# Side-chain preferences of a nanobody designed against a DUF4926 protein

The target is a DUF4926 domain-containing protein from *Corynebacterium*.

Target sequence: MPFNLFQTVRLTTDIPADESIDPPEPALSAGTTGTVVDLLDGTAYLVEFADDQGRTIALPALTEDQITRA

Starting nanobody, numbered sequentially along the chain: DVQLVESGGGLVQPGGSLRLSCAYSGSISSIIKIDWYRQAPGKERELVAGIFVFRYIGADSTNYADSVKGRFTISRDSAKNTVYLQMNSLKPEDTAVYYCNARVLVSLKTKAYWGQGTQVTVSS

This is the structural model for those sequences.
Amino acid sequence: MPFNLFQTVRLTTDIPADESIDPPEPALSAGTTGTVVDLLDGTAYLVEFADDQGRTIALPALTEDQITRA
Amino acid sequence: DVQLVESGGGLVQPGGSLRLSCAYSGSISSIIKIDWYRQAPGKERELVAGIFVFRYIGADSTNYADSVKGRFTISRDSAKNTVYLQMNSLKPEDTAVYYCNARVLVSLKTKAYWGQGTQVTVSS
Repeated sequence: MPFNLFQTVRLTTDIPADESIDPPEPALSAGTTGTVVDLLDGTAYLVEFADDQGRTIALPALTEDQITRA
Repeated sequence: DVQLVESGGGLVQPGGSLRLSCAYSGSISSIIKIDWYRQAPGKERELVAGIFVFRYIGADSTNYADSVKGRFTISRDSAKNTVYLQMNSLKPEDTAVYYCNARVLVSLKTKAYWGQGTQVTVSS
């Protein structure tokens, strides 16, 4: 496992906005940092991106190649 | 599907306390995070507090809006499938409808569900 729970990670690619969820999740740029909050079975990580007040702005499932060590 | 039911709202004097409950049911093993939001008349919904409830991570993580830090506490009782919001030192500015929101993960897709809300009124 290259990433652990609660590790700070950085996007390697842009993630498009998700208007299908309420509240909507905005687009995220490569280089944005987030926190690993779950290790998903075999393929992905659940990563929280939060604003400066700790509000979750996006909670995407990301593959290992979409994130790197911060 | 996940269902959320809020309760515990009411009328309280400034300086008083209330405890809100958010009971969750349905496909609860897929719930990642529960947040409390509030909305006062004529204002946008705003985050109040959040807690991670994912059963396999082993630890809860909480966050609070600056306006409620030190006064409100979010907690979880996993045996009762309920998230609580303990609200102390209530102010008229806390008057709002309080909603819980659950983020769930199904087949690598995040979805969200809202409760119907509970009214909190802080007034003399």

All structures and effects on binding are computed rather than measured, and reflect how a structure prediction model judges the interface.

## Variant 1

The starting nanobody, as the first template, receives F52S, F54Y and L105F. Its Phe52 rests on target Val37 and Glu48, Leu105 meets target Leu40, and Phe54 has no stable partner. The combination is predicted to be deleterious and is discarded. No reliable binding pose emerges, so the cause remains unclear.

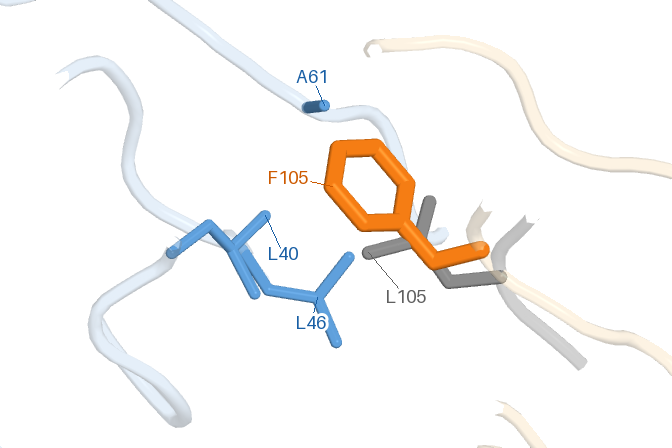
L105F with target Leu40, Leu46 and Ala61, showing the old side chain in gray, the new in orange and the target residues in blue. The close-ups each come from a single predicted structure, whose polar contacts are dashed; the text counts only contacts that most of the models share.

## Variant 2

Among S30Y, I32V, F54L and Y56D, only I32V alters a steady contact, with target Leu46 and Leu59. These edits are predicted to be beneficial, and all enter the template. Val32 keeps both leucine contacts, Leu54 lies against target Asp38, and Tyr30 and Asp56 graze the surface. Broader packing may explain the gain.

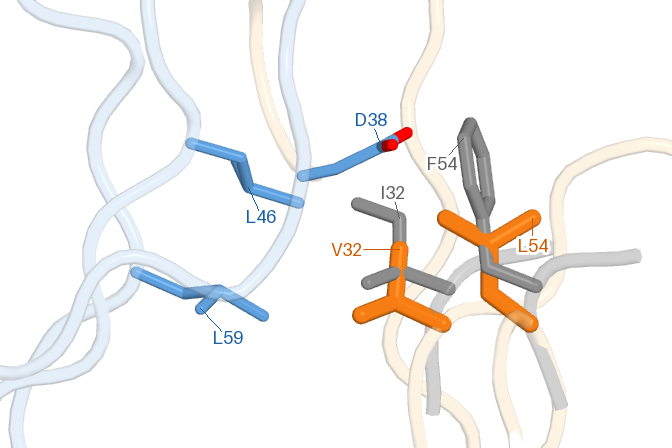
I32V and F54L with target Asp38, Leu46 and Leu59.

## Variant 3

F52H changes the ring facing target Val37 and Glu48, R55F replaces an arginine touching target Leu5 and salt-bridging target Asp38, and L108K replaces a leucine on target Leu40. The predicted effect is deleterious, so the template stands. His52 hydrogen-bonds to target Glu48, but Phe55 disengages and Lys108 only brushes target Ala61. One new bond probably cannot offset these losses.

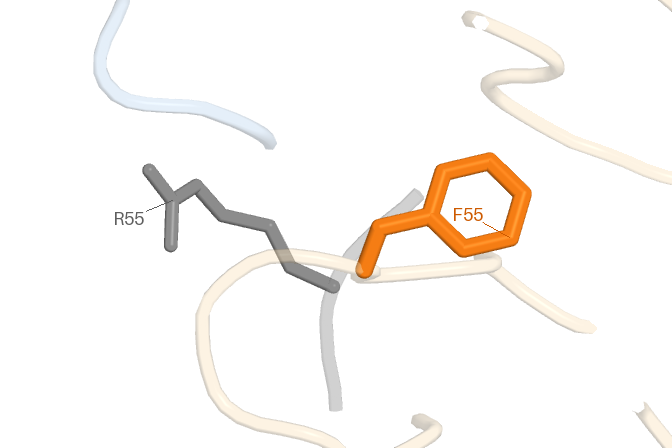
R55F, with the old binder superimposed on the new pose.

## Variant 4

V32Y enlarges the side chain against target Leu46 and Leu59, while D56S and I57L alter a faint and a firmer contact with target Phe6. Predicted to be strongly deleterious, the set is dropped. The binder cannot be placed with confidence, possibly because tyrosine crowds the two leucines.

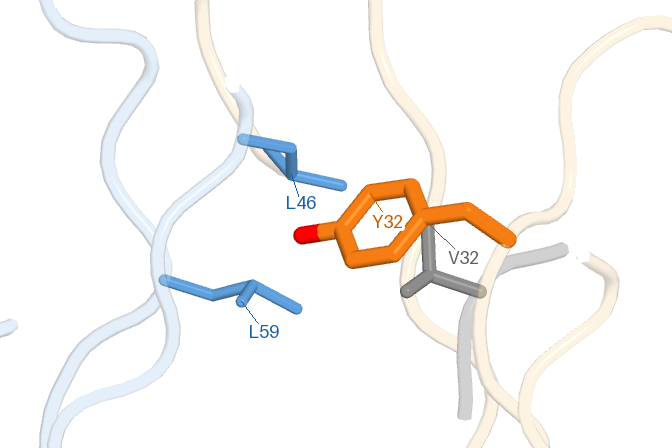
V32Y with target Leu46 and Leu59.

## Variant 5

V106I and K111Y lie in CDR3, where Val106 lacks a partner and Lys111 grazes target Ile21. The pair is predicted to be beneficial and is retained. Neither new residue steadily touches the target, so direct contacts do not explain this. Framework contacts do shift, with binder Tyr37 and Arg45 engaging target Arg55.

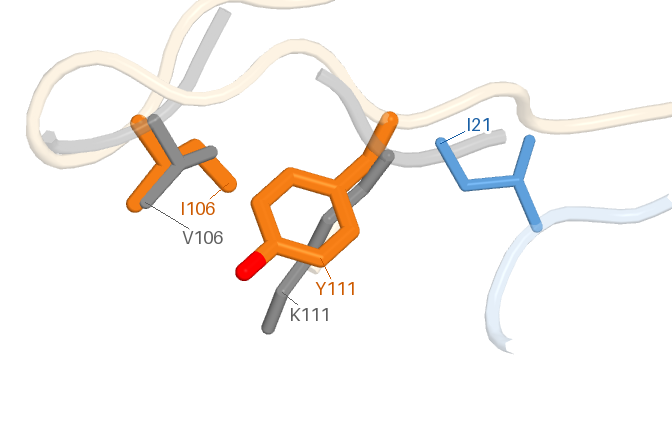
K111Y and V106I with target Ile21.

## Variant 6

K33R, I57V and K109V come next. Lys33 bonds with target Glu48 and Thr56, Ile57 touches target Leu5, and Lys109 engages target Asp18, Ser20 and Ile21. A strongly deleterious effect is predicted, leaving the template unchanged. No dependable pose results. Both lysines form salt bridges in the template, so reshaping one and removing the other may be costly.

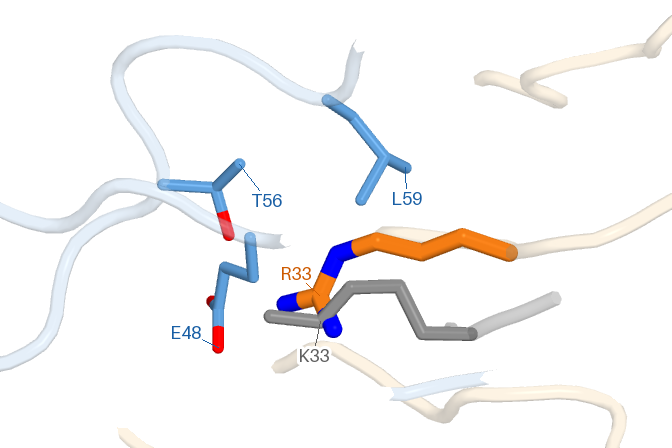
K33R with target Glu48, Thr56 and Leu59.

## Variant 7

D35T removes a charge at the edge of target Thr56, and S107D adds one at a position without steady contact. Together they are predicted to be deleterious, and the variant is set aside. Neither new residue engages the target. Binder Arg103 loses its hold on target Thr56, suggesting an indirect effect.

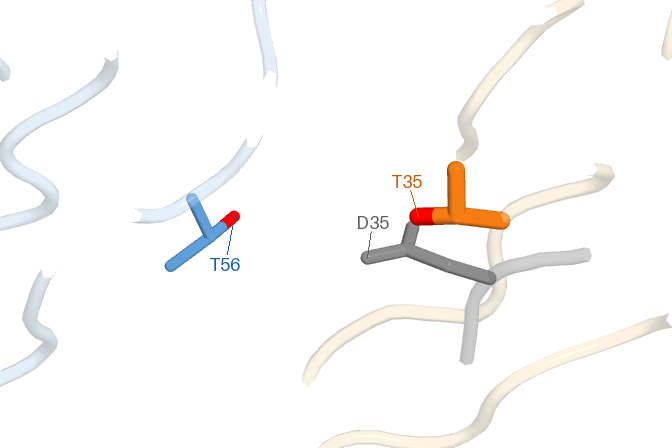
D35T with target Thr56.

## Variant 8

R55E reverses the charge of a CDR2 residue paired with target Asp38, while G58P and S107D change positions without stable partners. The set is predicted to be strongly beneficial and joins the template. Pro58 settles against target Phe6, whereas Glu55 and Asp107 make no lasting contact. Proline may outweigh the lost salt bridge by covering the ring and stiffening the loop, although its effect is not isolated.

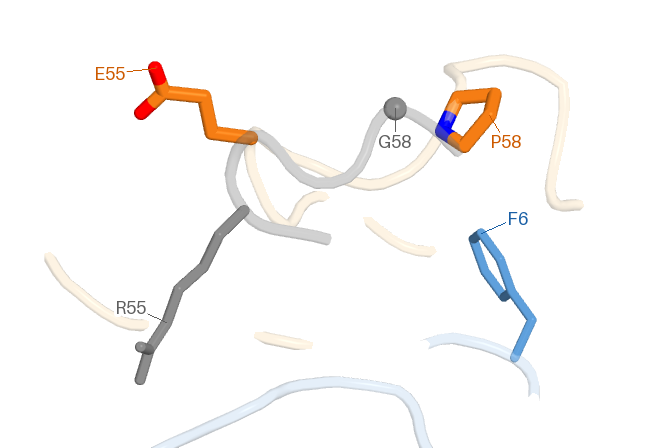
R55E and G58P with target Phe6, the old binder superimposed on the new pose.

## Variant 9

V32L and F52I alter the residues covering target Leu46 and Leu59, and target Val37 and Glu48, respectively. D35E and N101S alter faint contacts with target Thr56, Asp22 and Pro23. The prediction is strongly deleterious, and none is kept. Leu32 retains its partners and Glu35 bonds to the target Thr56 backbone, but Ile52 scarcely reaches the target. Losing the ring is a plausible cause.

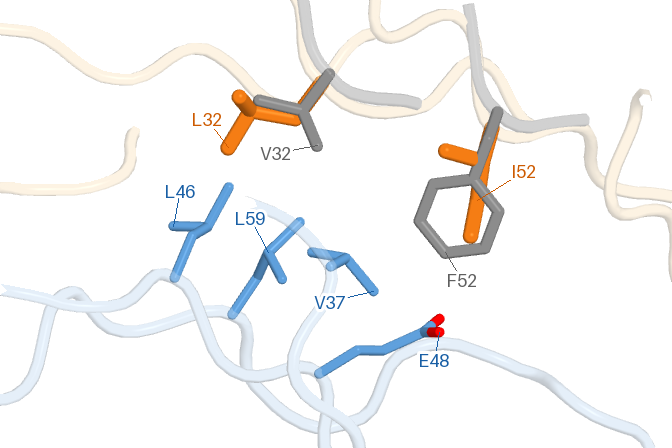
V32L and F52I with target Val37, Leu46, Glu48 and Leu59.

## Variant 10

F52Q alone puts an amide where the ring meets target Val37 and Glu48. This edit is predicted to be strongly deleterious and is rejected. Gln52 still touches the valine and hydrogen-bonds to the glutamate, but binder Lys33 loses its bonds to target Gly54 and Thr56. As with histidine, a polar bond seems a poor substitute for a broad nonpolar face.

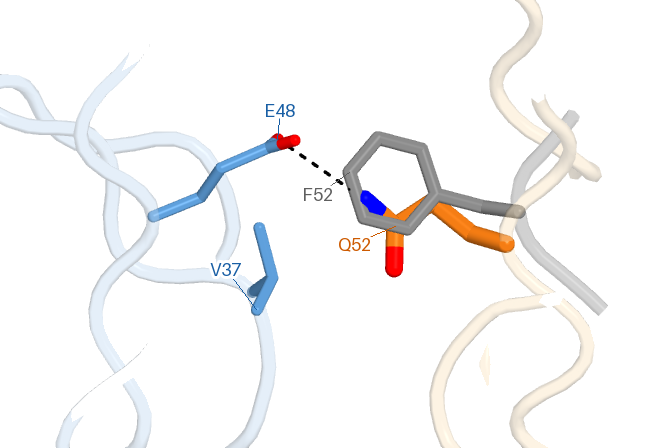
F52Q with target Val37 and Glu48.

## Variant 11

K33S shortens the lysine bonded to target Glu48, Gly54 and Thr56, I57V and P58F alter contacts around target Phe6, and T110M replaces a threonine bonded to the target Leu59 backbone. The template stays, as the set is predicted to be strongly deleterious. Val57, Phe58 and Met110 all find hydrophobic partners, but these apparently cannot replace the lost salt bridge and hydrogen bonds.

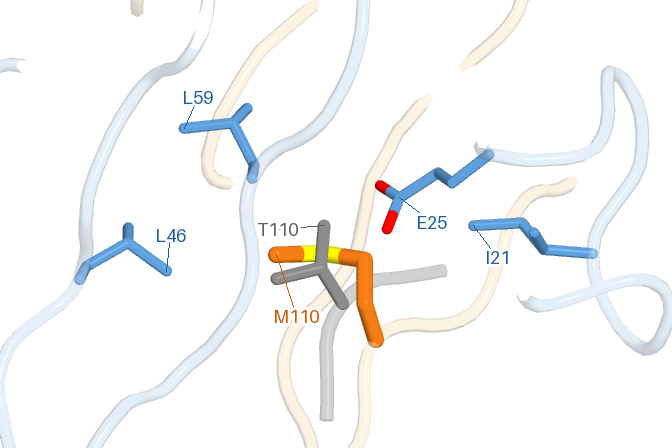
T110M with target Ile21, Glu25, Leu46 and Leu59.

## Variant 12

D35T returns alone, replacing the aspartate that skims target Thr56. Here it is predicted to be beneficial and is adopted. Thr35 has no steady partner, although binder Leu47 gains target Gln53. Removing a charge near an acidic target may help. The contrast with variant 7 suggests that the accompanying sequence matters.

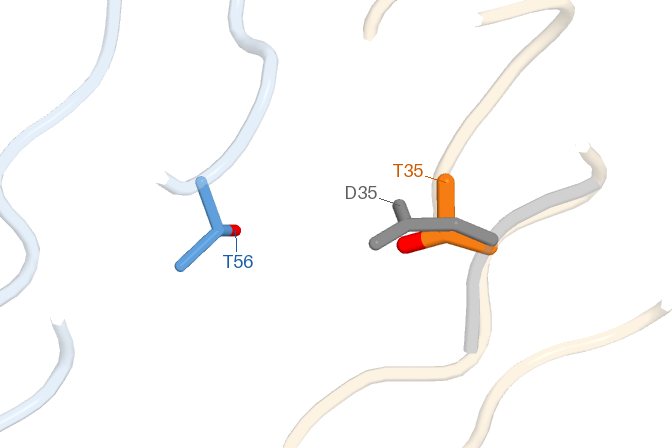
D35T with target Thr56.

## Variant 13

Y30S and D56S change residues bonded to and close to target Asp38, respectively, while R103L and K109Q replace the CDR3 partners of target Glu25 and Asp18. This combination, predicted to be strongly deleterious, is abandoned. Ser56 gains hydrogen bonds and Leu103 meets target Ile21 and Leu59, but Ser30 and Gln109 disengage. The missing salt bridges probably contribute.

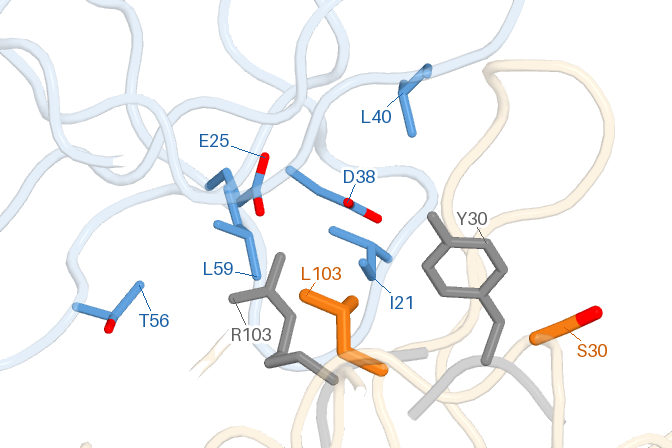
R103L and Y30S with target Ile21, Glu25, Asp38, Leu40, Thr56 and Leu59.

## Variant 14

V32A trims the side chain on target Leu46 and Leu59, and L108I reshapes one lightly touching target Leu40 and Ala61. The pair is predicted to be strongly deleterious and is not retained. Ala32 hardly reaches the leucines, while Ile108 remains peripheral. Alanine is probably too small for this patch.

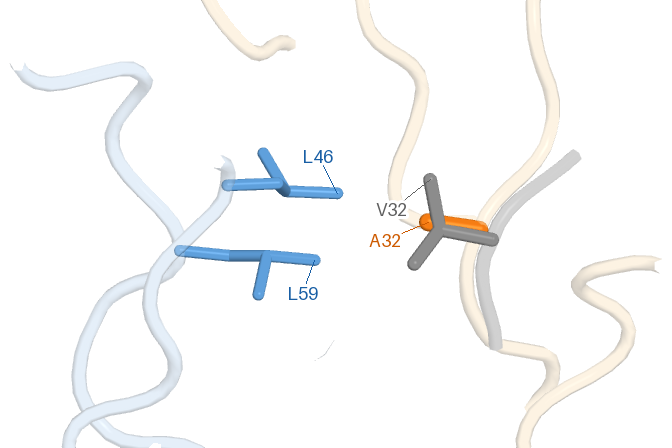
V32A with target Leu46 and Leu59.

## Variant 15

Y30S and L54F restore the starting residues at positions touching target Asp38, and P58S replaces the proline on target Phe6. Their predicted effect is strongly deleterious, so the template holds. Phe54 now contacts target Phe6 and Val37, but neither serine engages. Losing the tyrosine and proline contacts likely outweighs that new packing.

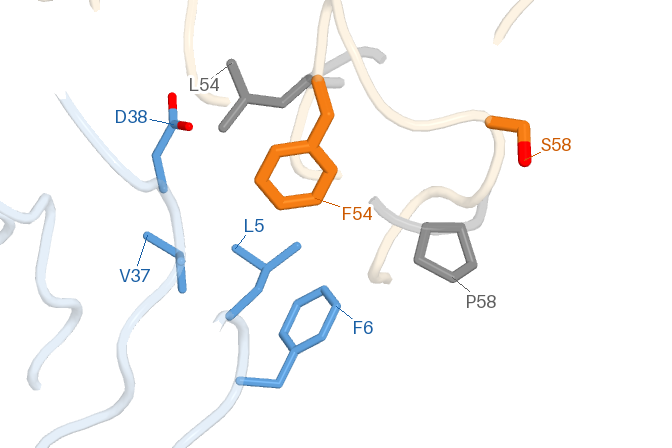
L54F and P58S with target Leu5, Phe6, Val37 and Asp38.

## Variant 16

L105W enlarges the CDR3 residue resting on target Leu40. By itself it is predicted to be strongly deleterious, and leucine stays. Trp105 additionally reaches target Leu46, Leu59 and Ala61, yet binder Tyr30, Lys109 and Thr110 each lose a polar bond. The bulky ring appears to disturb the wider interface.

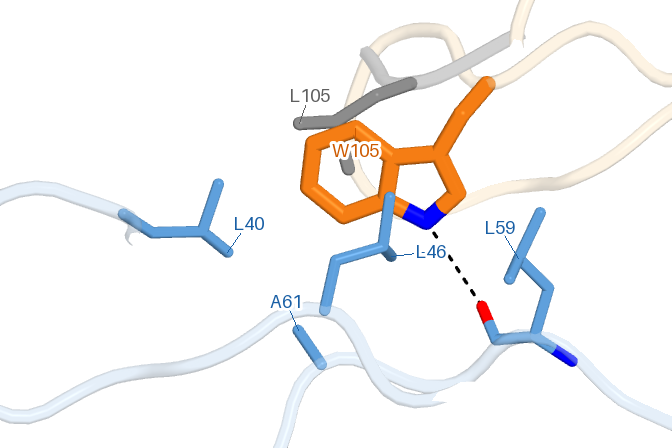
L105W with target Leu40, Leu46, Leu59 and Ala61.

## The resulting design

Variant 12 is the best overall, and its accumulated edits are predicted to be strongly beneficial relative to the start. It carries S30Y, I32V, D35T, F54L, R55E, Y56D, G58P, V106I, S107D and K111Y.

Final sequence: DVQLVESGGGLVQPGGSLRLSCAYSGSISYIVKITWYRQAPGKERELVAGIFVLEDIPADSTNYADSVKGRFTISRDSAKNTVYLQMNSLKPEDTAVYYCNARVLIDLKTYAYWGQGTQVTVSS

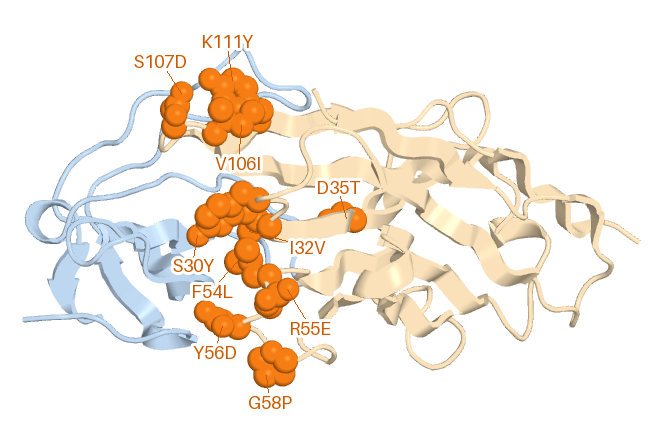
The final complex, with the target in pale blue, the binder in pale orange and side chains differing from the start as orange spheres.

## What the target wants from a binder

The predictions favor closely fitted hydrophobic side chains: a phenyl ring at binder position 52 against target Val37 and Glu48, valine at 32 against target Leu46 and Leu59, and leucine at 105 against target Leu40. Binder Ile57 and Pro58 cover target Phe6, and the unedited framework Trp114 covers target Asp22 and Pro23.

They also favor positive charges at binder positions 33, 103 and 109, opposite target Glu48, Glu25 and Asp18, with hydrogen bonds from Tyr30 to target Asp38 and from Thr110 to the target Leu59 backbone. These preferences are inferred from grouped edits.

Single edits argue most clearly against glutamine at 52 and tryptophan at 105. Variants that resize Val32 or replace those positive residues also fare poorly, and extra contacts are not predicted to help when they cost established packing or CDR salt bridges at these positions.